Designing a minibinder against a Cytophagales ester cyclase

The surface this binder covers on the ester cyclase from Cytophagales combines helical stretches with neighbouring loops, offering exposed phenylalanines, a proline-rich stretch and scattered polar side chains. The binder has 94 residues and meets it with its second and third helices. All structures and binding effects here come from computation, not measurement.

Target sequence: MEGATVDISPVERNKQVMRRIVESNDARDFFAYVDSLSENFVGHHSMVPGGLHGNQSLSGFFHATEAIAFPDGYHTIHNLFGEGDYVTLNLSLHGTFTGPLPDGTQPNGRQIEFRYNILCRFEGEKLAELWWFGYDSHQLMLDLGMIN

Starting binder: SELIKDFFEDAKEVVEEIKKANPEVKVEVEKDEDGKKVVKDGDEVIELNSAKGFYSVRDILLKLHLKNREFKDDIKDLIDKADDAIIELSEKSQ

Backbone model:
């Protein structure tokens, strides 16, 4: 039981969970936040038909994609706000494309800053659903050589 | 390659230790009838000869950790080796 020394609103707690997830991904601590996700977690990403499923799937997806492709990668949170059960983040991925992507695209050494948004829905204390929204996903794919 | 061999030998030892602690674990690390190095998870058989295979193995290792938290460091080391294998196999020299 978190005692009287940690007495924050549900929305502030949810925002702190998302900060911890971002920080854990930057630290490559893929085990750190699985317990903060619902066992029925669903993630919606345009590159993942059918979505991500299960409380292990978010760290697994990050690891298989961003962590391999951008070993020096990290995130900057530009905006973080919440209302009710929702938290939204505007953030950037920074990194150098030095590892392969899961589709077989080989690295080209480009330095990138890719700005995007995520919308996060909580059920109680658990992250239950997440949507990714990219600003310039087509330009990113061109920059990484995924398309011509 | 030496990365795939090192992964296979270490994964076999780690999974054997995990199975001693939790006999219900169904993951196997073995050679098949043709001598190919594989990881099995129930009915799923993954050959350790492609980047795609190692992406699947990483998912198996993450799930294995969820039920075997005391082996976190050993599993992390295996995931790091799987990532090195992914990088090597993703190069068109494989």
């Amino acid at each position: 039981m978190e005692g009287a020394t940690v007495d924050i609103s549900p929305v502030e707690r949810n925002k702190q969970v998302m900060r911890r997830i971002v920080e854990s991904n930057d630290a490559r601590d893929f085990f750190a936040y699985v317990d903060s996700l619902s066992e029925n977690f669903v993630g919606h990403h345009s590159m993942v038909p059918g979505g991500l499923h299960g409380n292990q799937s978010l760290s697994g997806f990050f690891h298989a994609t961003e962590a391999i492709a951008f070993p020096d990668g990290y995130h900057t949170i530009h905006n973080l706000f919440g209302e009710g059960d929702y938290v939204t983040l505007n953030l950037s991925l920074h990194g150098t494309f030095t590892g392969p992507l899961p589709d077989g695209t080989q690295p080209n050494g480009r330095q990138i800053e890719f700005r995007y948004n995520i919308l996060c829905r909580f059920e109680g204390e658990k992250l239950a659903e997440l949507w990714w929204f990219g600003y310039d996903s087509h330009q990113l794919m061109l920059d990484l050589g995924m398309i011509n | 390659s030496e990365l795939i061999k090192d992964f296979f030998e270490d994964a076999k030892e780690v999974v054997e230790e995990i199975k001693k602690a939790n006999p219900e674990v169904k993951v196997e690390v073995e050679k098949d009838e043709d001598g190919k190095k594989v990881v099995k998870d129930g009915d799923e058989v993954i050959e350790l000869n492609s980047a795609k295979g190692f992406y699947s193995v990483r998912d198996i290792l993450l799930k294995l950790h969820l039920k075997n938290r005391e082996f976190k460091d050993d599993i992390k080391d295996l995931i790091d080796k799987a990532d090195d294998a992914i990088i090597e196999l993703s190069e068109k020299s494989q």

Each mutant is built on the running best, initially the starting binder, and compared with it. Target residues are labelled as such; all others are the binder's.

1. With A51I, the modelled complex seems more tightly bound. A51, in helix 2, has no steady partner, whereas isoleucine reaches target P100, whose nonpolar ring probably suits the larger hydrocarbon side chain. Y55 also gains a hydrogen bond to that proline's backbone, and I86 replaces I87 against it. This mutant becomes the running best.

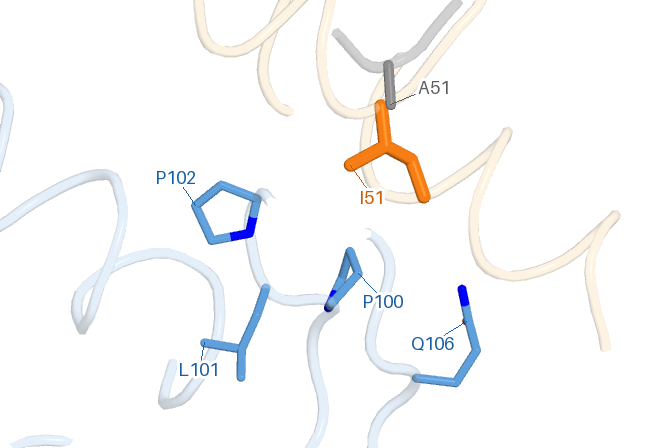
A51I near target P100, L101, P102 and Q106, with the old side chain gray, the new one orange and target residues blue. In every panel, a dashed line is a polar contact in that particular model; the text counts only contacts that most of the models share.

2. Owing to I79V and I87L in helix 3, predicted binding weakens sharply. I79 rests against target F31, while the shorter valine loses it and only grazes target H63. Position 87 stays marginal with either side chain, so lost reach at 79 is the likelier cause, though it isn't isolated.

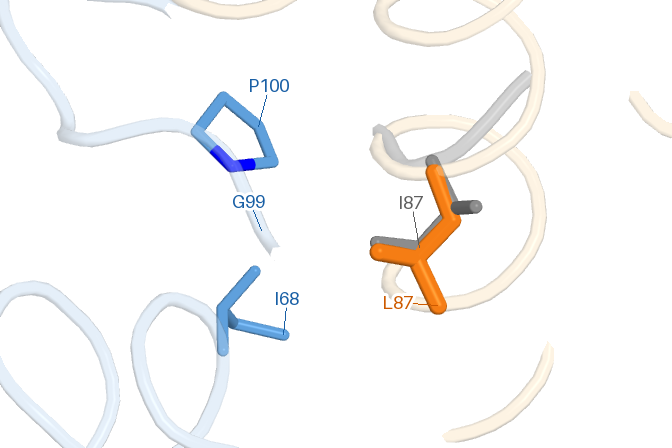
I87L beside target I68, G99 and P100.

3. Following K63R, I86L and S93V, the binder is expected to bind far less tightly. Beforehand, K63 meets target Q56, I86 lies against target I68 and P100, and S93 brushes target Q106. The mutant cannot be placed reliably, so there are no new contacts to explain the drop.

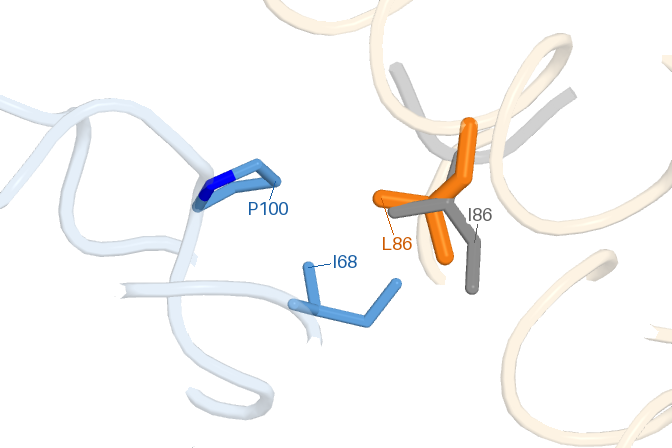
I86L with target I68 and P100.

4. With H65Y and L66A in helix 2, the predicted complex seems more tightly bound. H65 touches target F31, and tyrosine keeps that contact while extending to target V34. Alanine gives up leucine's hold on V34 and only skims target N55 and Q56. The larger ring may cover this hydrophobic patch better, or the smaller neighbour may make room. Both substitutions are carried forward.

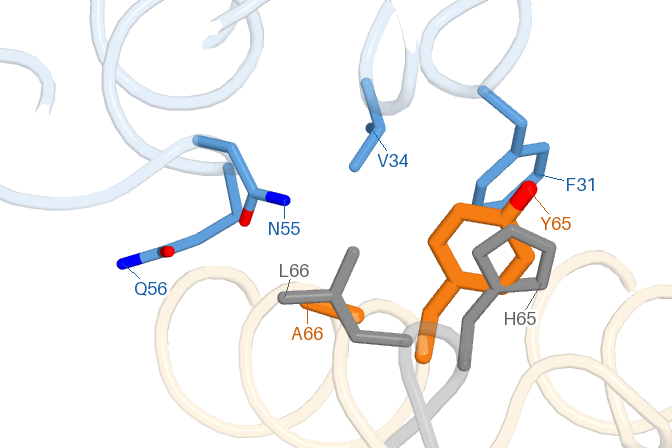
H65Y and L66A with target F31, V34, N55 and Q56.

5. Owing to I51L and K52Y, the modelled interaction weakens. Leucine loses isoleucine's contact with target P100, and tyrosine, like the lysine before it, only skirts the loop around target P102. Y55 also loses target L101. Branching pattern may matter at 51, since the two isomers are equally large.

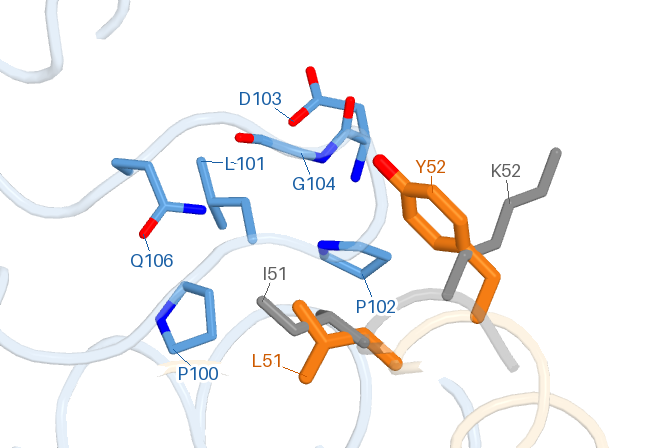
I51L and K52Y along target P100 to G104 and Q106.

6. Following A66E and K76L, the binder is predicted to bind less tightly. Glutamate turns a glancing contact with target Q56 into a hydrogen bond, and position 76 in helix 3 keeps target F31. However, K63 loses target Q56, Y65 loses target V34 and K72 loses target F31. The new bond apparently fails to offset those losses.

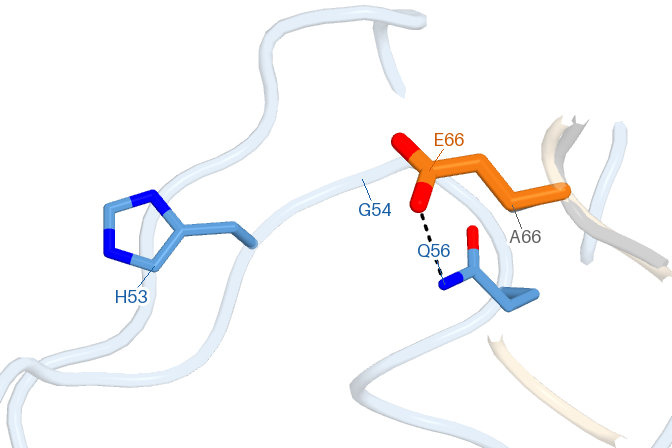
A66E near target H53, G54 and Q56, with the old binder laid onto the new pose.

7. With I51A, L62Y and Y65A, the complex seems much looser in the prediction. The original side chains cover target P100 (I51), F31 (L62 and Y65) and V34 (Y65). No dependable binding arrangement emerges for the mutant. Trimming two hydrophobic contacts while adding a bulky polar ring could account for that, but the effects can't be separated.

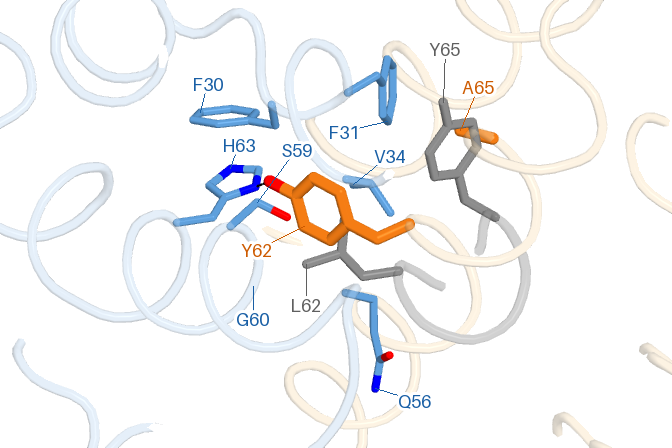
L62Y and Y65A among target F30, F31, V34, Q56 and H63.

8. Owing to R58K in helix 2, the computed interaction weakens. Arginine and lysine both lie against target H63 and hydrogen-bond to it, so the contacts don't explain the result. Perhaps arginine's flat guanidinium group suits the histidine ring better than a small amine does.

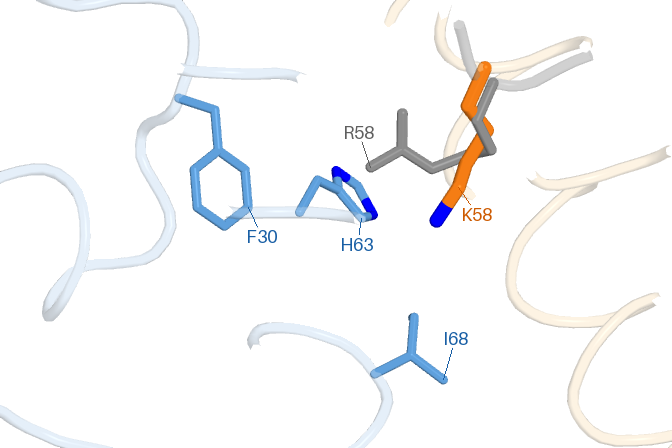
R58K with target F30, H63 and I68.

9. Following L62V, the binder should bind less tightly, according to the prediction. Leucine reaches from helix 2 to target F31, while valine meets target Q56 instead. This lone substitution suggests that 62 needs enough length to reach the phenylalanine.

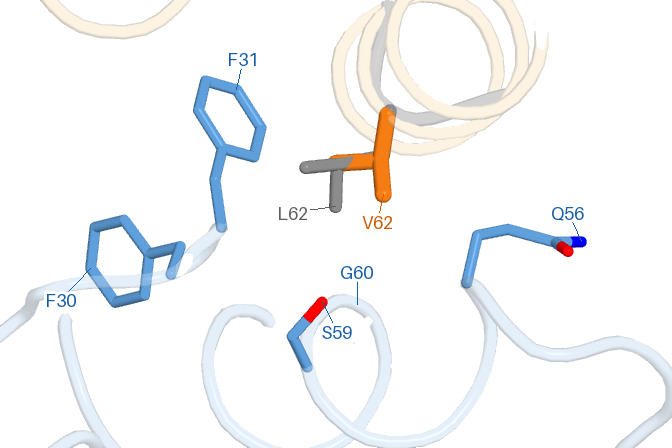
L62V with target F30, F31, Q56, S59 and G60.

10. With K63L, the modelled complex seems about as tightly bound. Either side chain leans on target Q56, suggesting that the contact relies on the carbon chain more than the charge. The running best keeps K63.

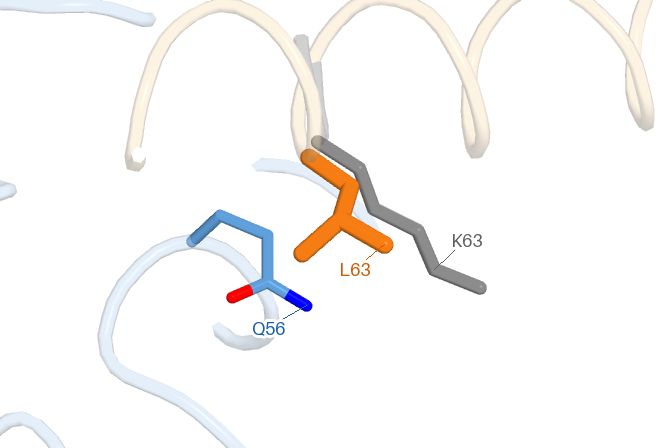
K63L beside target Q56.

11. Owing to I51S, Y55G and R58N, all in helix 2, predicted binding weakens greatly. Serine loses target P100, and asparagine gives up the hydrogen bond to target H63, hardly reaching it. Glycine forfeits Y55's contacts with target A64, I68, L101 and P102, plus its bond to the P100 backbone. So much lost coverage probably explains the drop, and glycine may also loosen the helix.

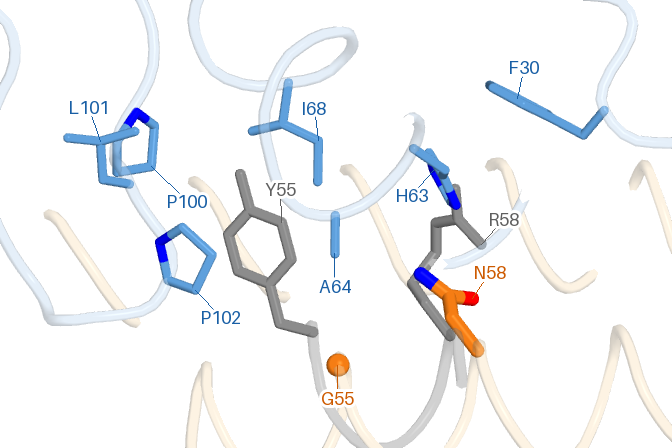
Y55G and R58N with target H63, A64, I68 and P100 to P102.

12. Following Y55M and D83H, the binder is expected to hold the target far less tightly. Methionine keeps target A64 and P102 but misses I68 and L101, and has no hydroxyl to offer the P100 backbone. In helix 3, histidine keeps target I68 but loses aspartate's hydrogen bond to target H63. Either polar anchor, or both, could matter.

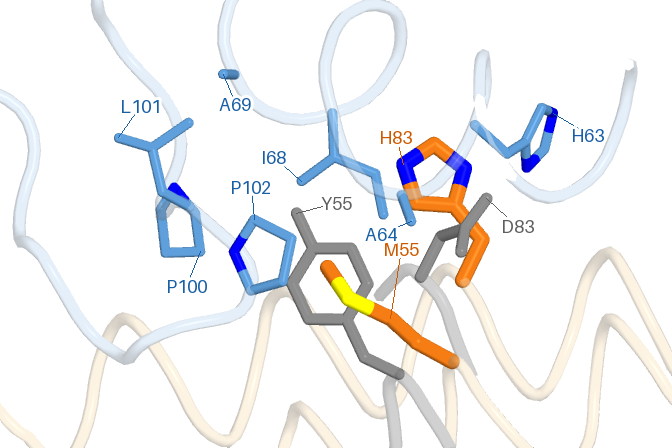
Y55M and D83H with target H63, A64, I68 and P100 to P102.

13. With R58F, I79L and K92L, the predicted complex seems much more tightly bound. Phenylalanine gives up arginine's hydrogen bond but stays against target H63 and adds target F30. Leucine at 79 keeps target F31, and 92 has no steady partner before or after. Contact among aromatic rings is a plausible source of the gain, though no mutant isolates it. All three substitutions enter the running best.

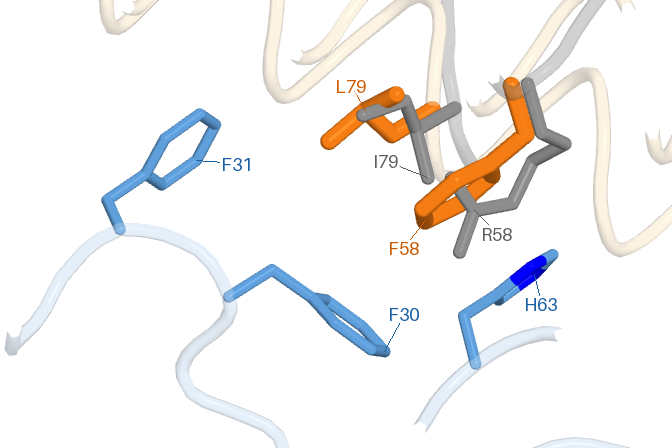
R58F and I79L with target F30, F31 and H63.

14. Owing to I51Q, L62I and I86K, the modelled interaction weakens sharply. Positions 51 and 86 both leave target P100, forming hydrogen bonds to the target L101 backbone and target H63, respectively. Y55 loses its bond to target P100 too, while I62 keeps target F31 and Q56 and adds S59. The new polar contacts seem a poor exchange for covering the proline.

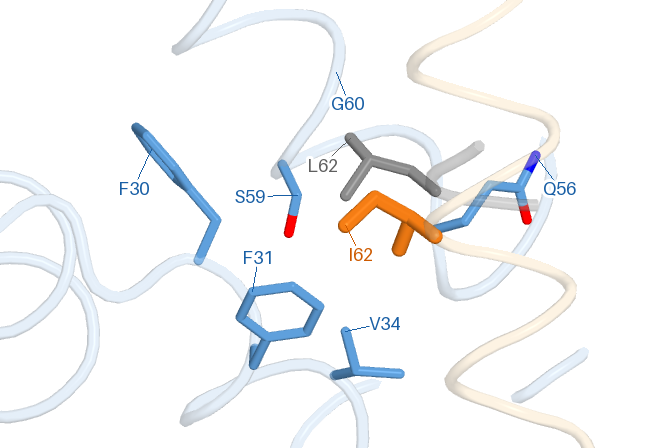
L62I with target F30, F31, V34, Q56 and S59.

15. Following F58V, Y65L and A66E, the binder is predicted to bind far less tightly. Valine keeps target H63 but loses F30, leucine keeps target F31 but loses V34, and glutamate makes only faint contact. K72 and I75 also slip off target F31. Removing both aromatic rings probably uncovers hydrophobic surface, although glutamate may contribute.

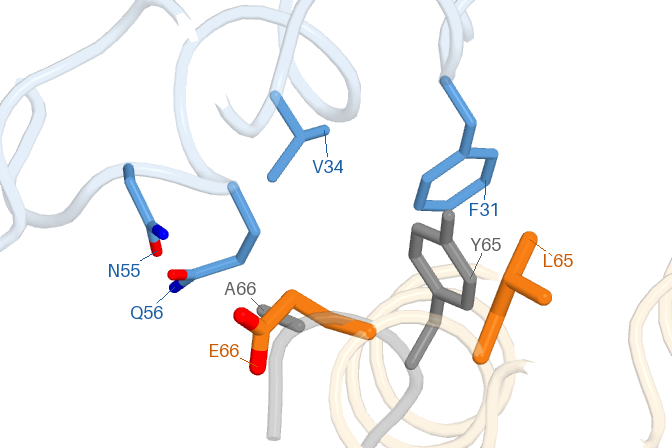
Y65L and A66E with target F31, V34, N55 and Q56.

16. With Y55N, L62F and L79E, the computed complex seems more loosely bound. Asparagine retains only target A64 and P102, and glutamate trades target F31 for a hydrogen bond to target H63. Phenylalanine keeps leucine's partners and spreads onto target F30, S59 and G60, but F58 loses F30. Its wider reach apparently doesn't compensate.

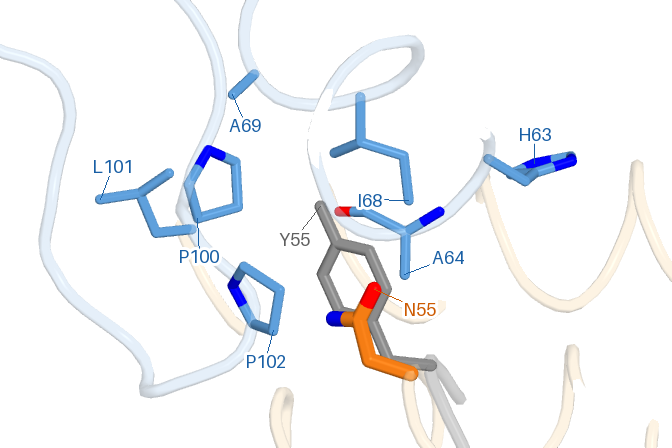
Y55N with target H63, A64, I68 and P100 to P102.

The best design overall is mutant 13, which carries A51I, R58F, H65Y, L66A, I79L and K92L. It is predicted to bind far better than the starting binder, with a confidently modelled interface.

Final binder: SELIKDFFEDAKEVVEEIKKANPEVKVEVEKDEDGKKVVKDGDEVIELNSIKGFYSVFDILLKLYAKNREFKDDIKDLLDKADDAIIELSELSQ

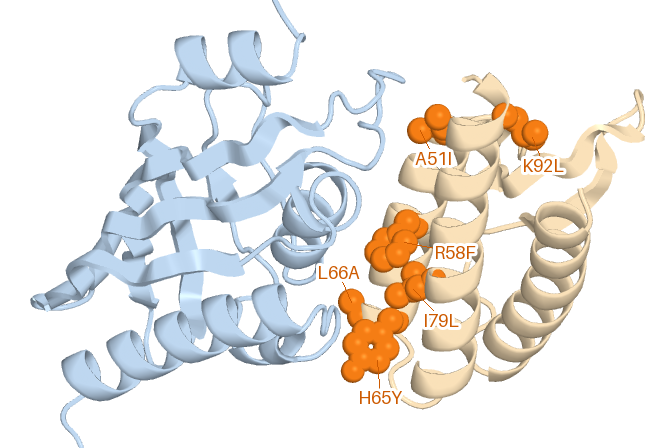
The final complex, with the target pale blue, the binder pale orange and side chains that differ from the start as orange spheres.

The predictions favor hydrophobic cover on two parts of this target. Around target F30, F31 and V34, they favor aromatic rings at 58 and 65 and leucines at 62 and 79, with K72, I75 and K76 also lining F31. Around target P100, they favor isoleucines at 51 and 86 and a tyrosine at 55 that spans the site and bonds to the backbone. Polar contacts complete the modelled interface: D83 with target H63, R69 in a salt bridge with target D35, and S90, S93 and Q94 with target Q106. Position 63 accepts lysine or leucine, and alanine suffices at 66.

The predictions argue against shortening the main hydrophobic side chains, trading them for polar ones to gain a hydrogen bond, or putting glutamate at 66. Most of these preferences come from combined substitutions, so the clearest evidence is for isoleucine over alanine at 51, arginine over lysine at 58, and leucine over valine at 62.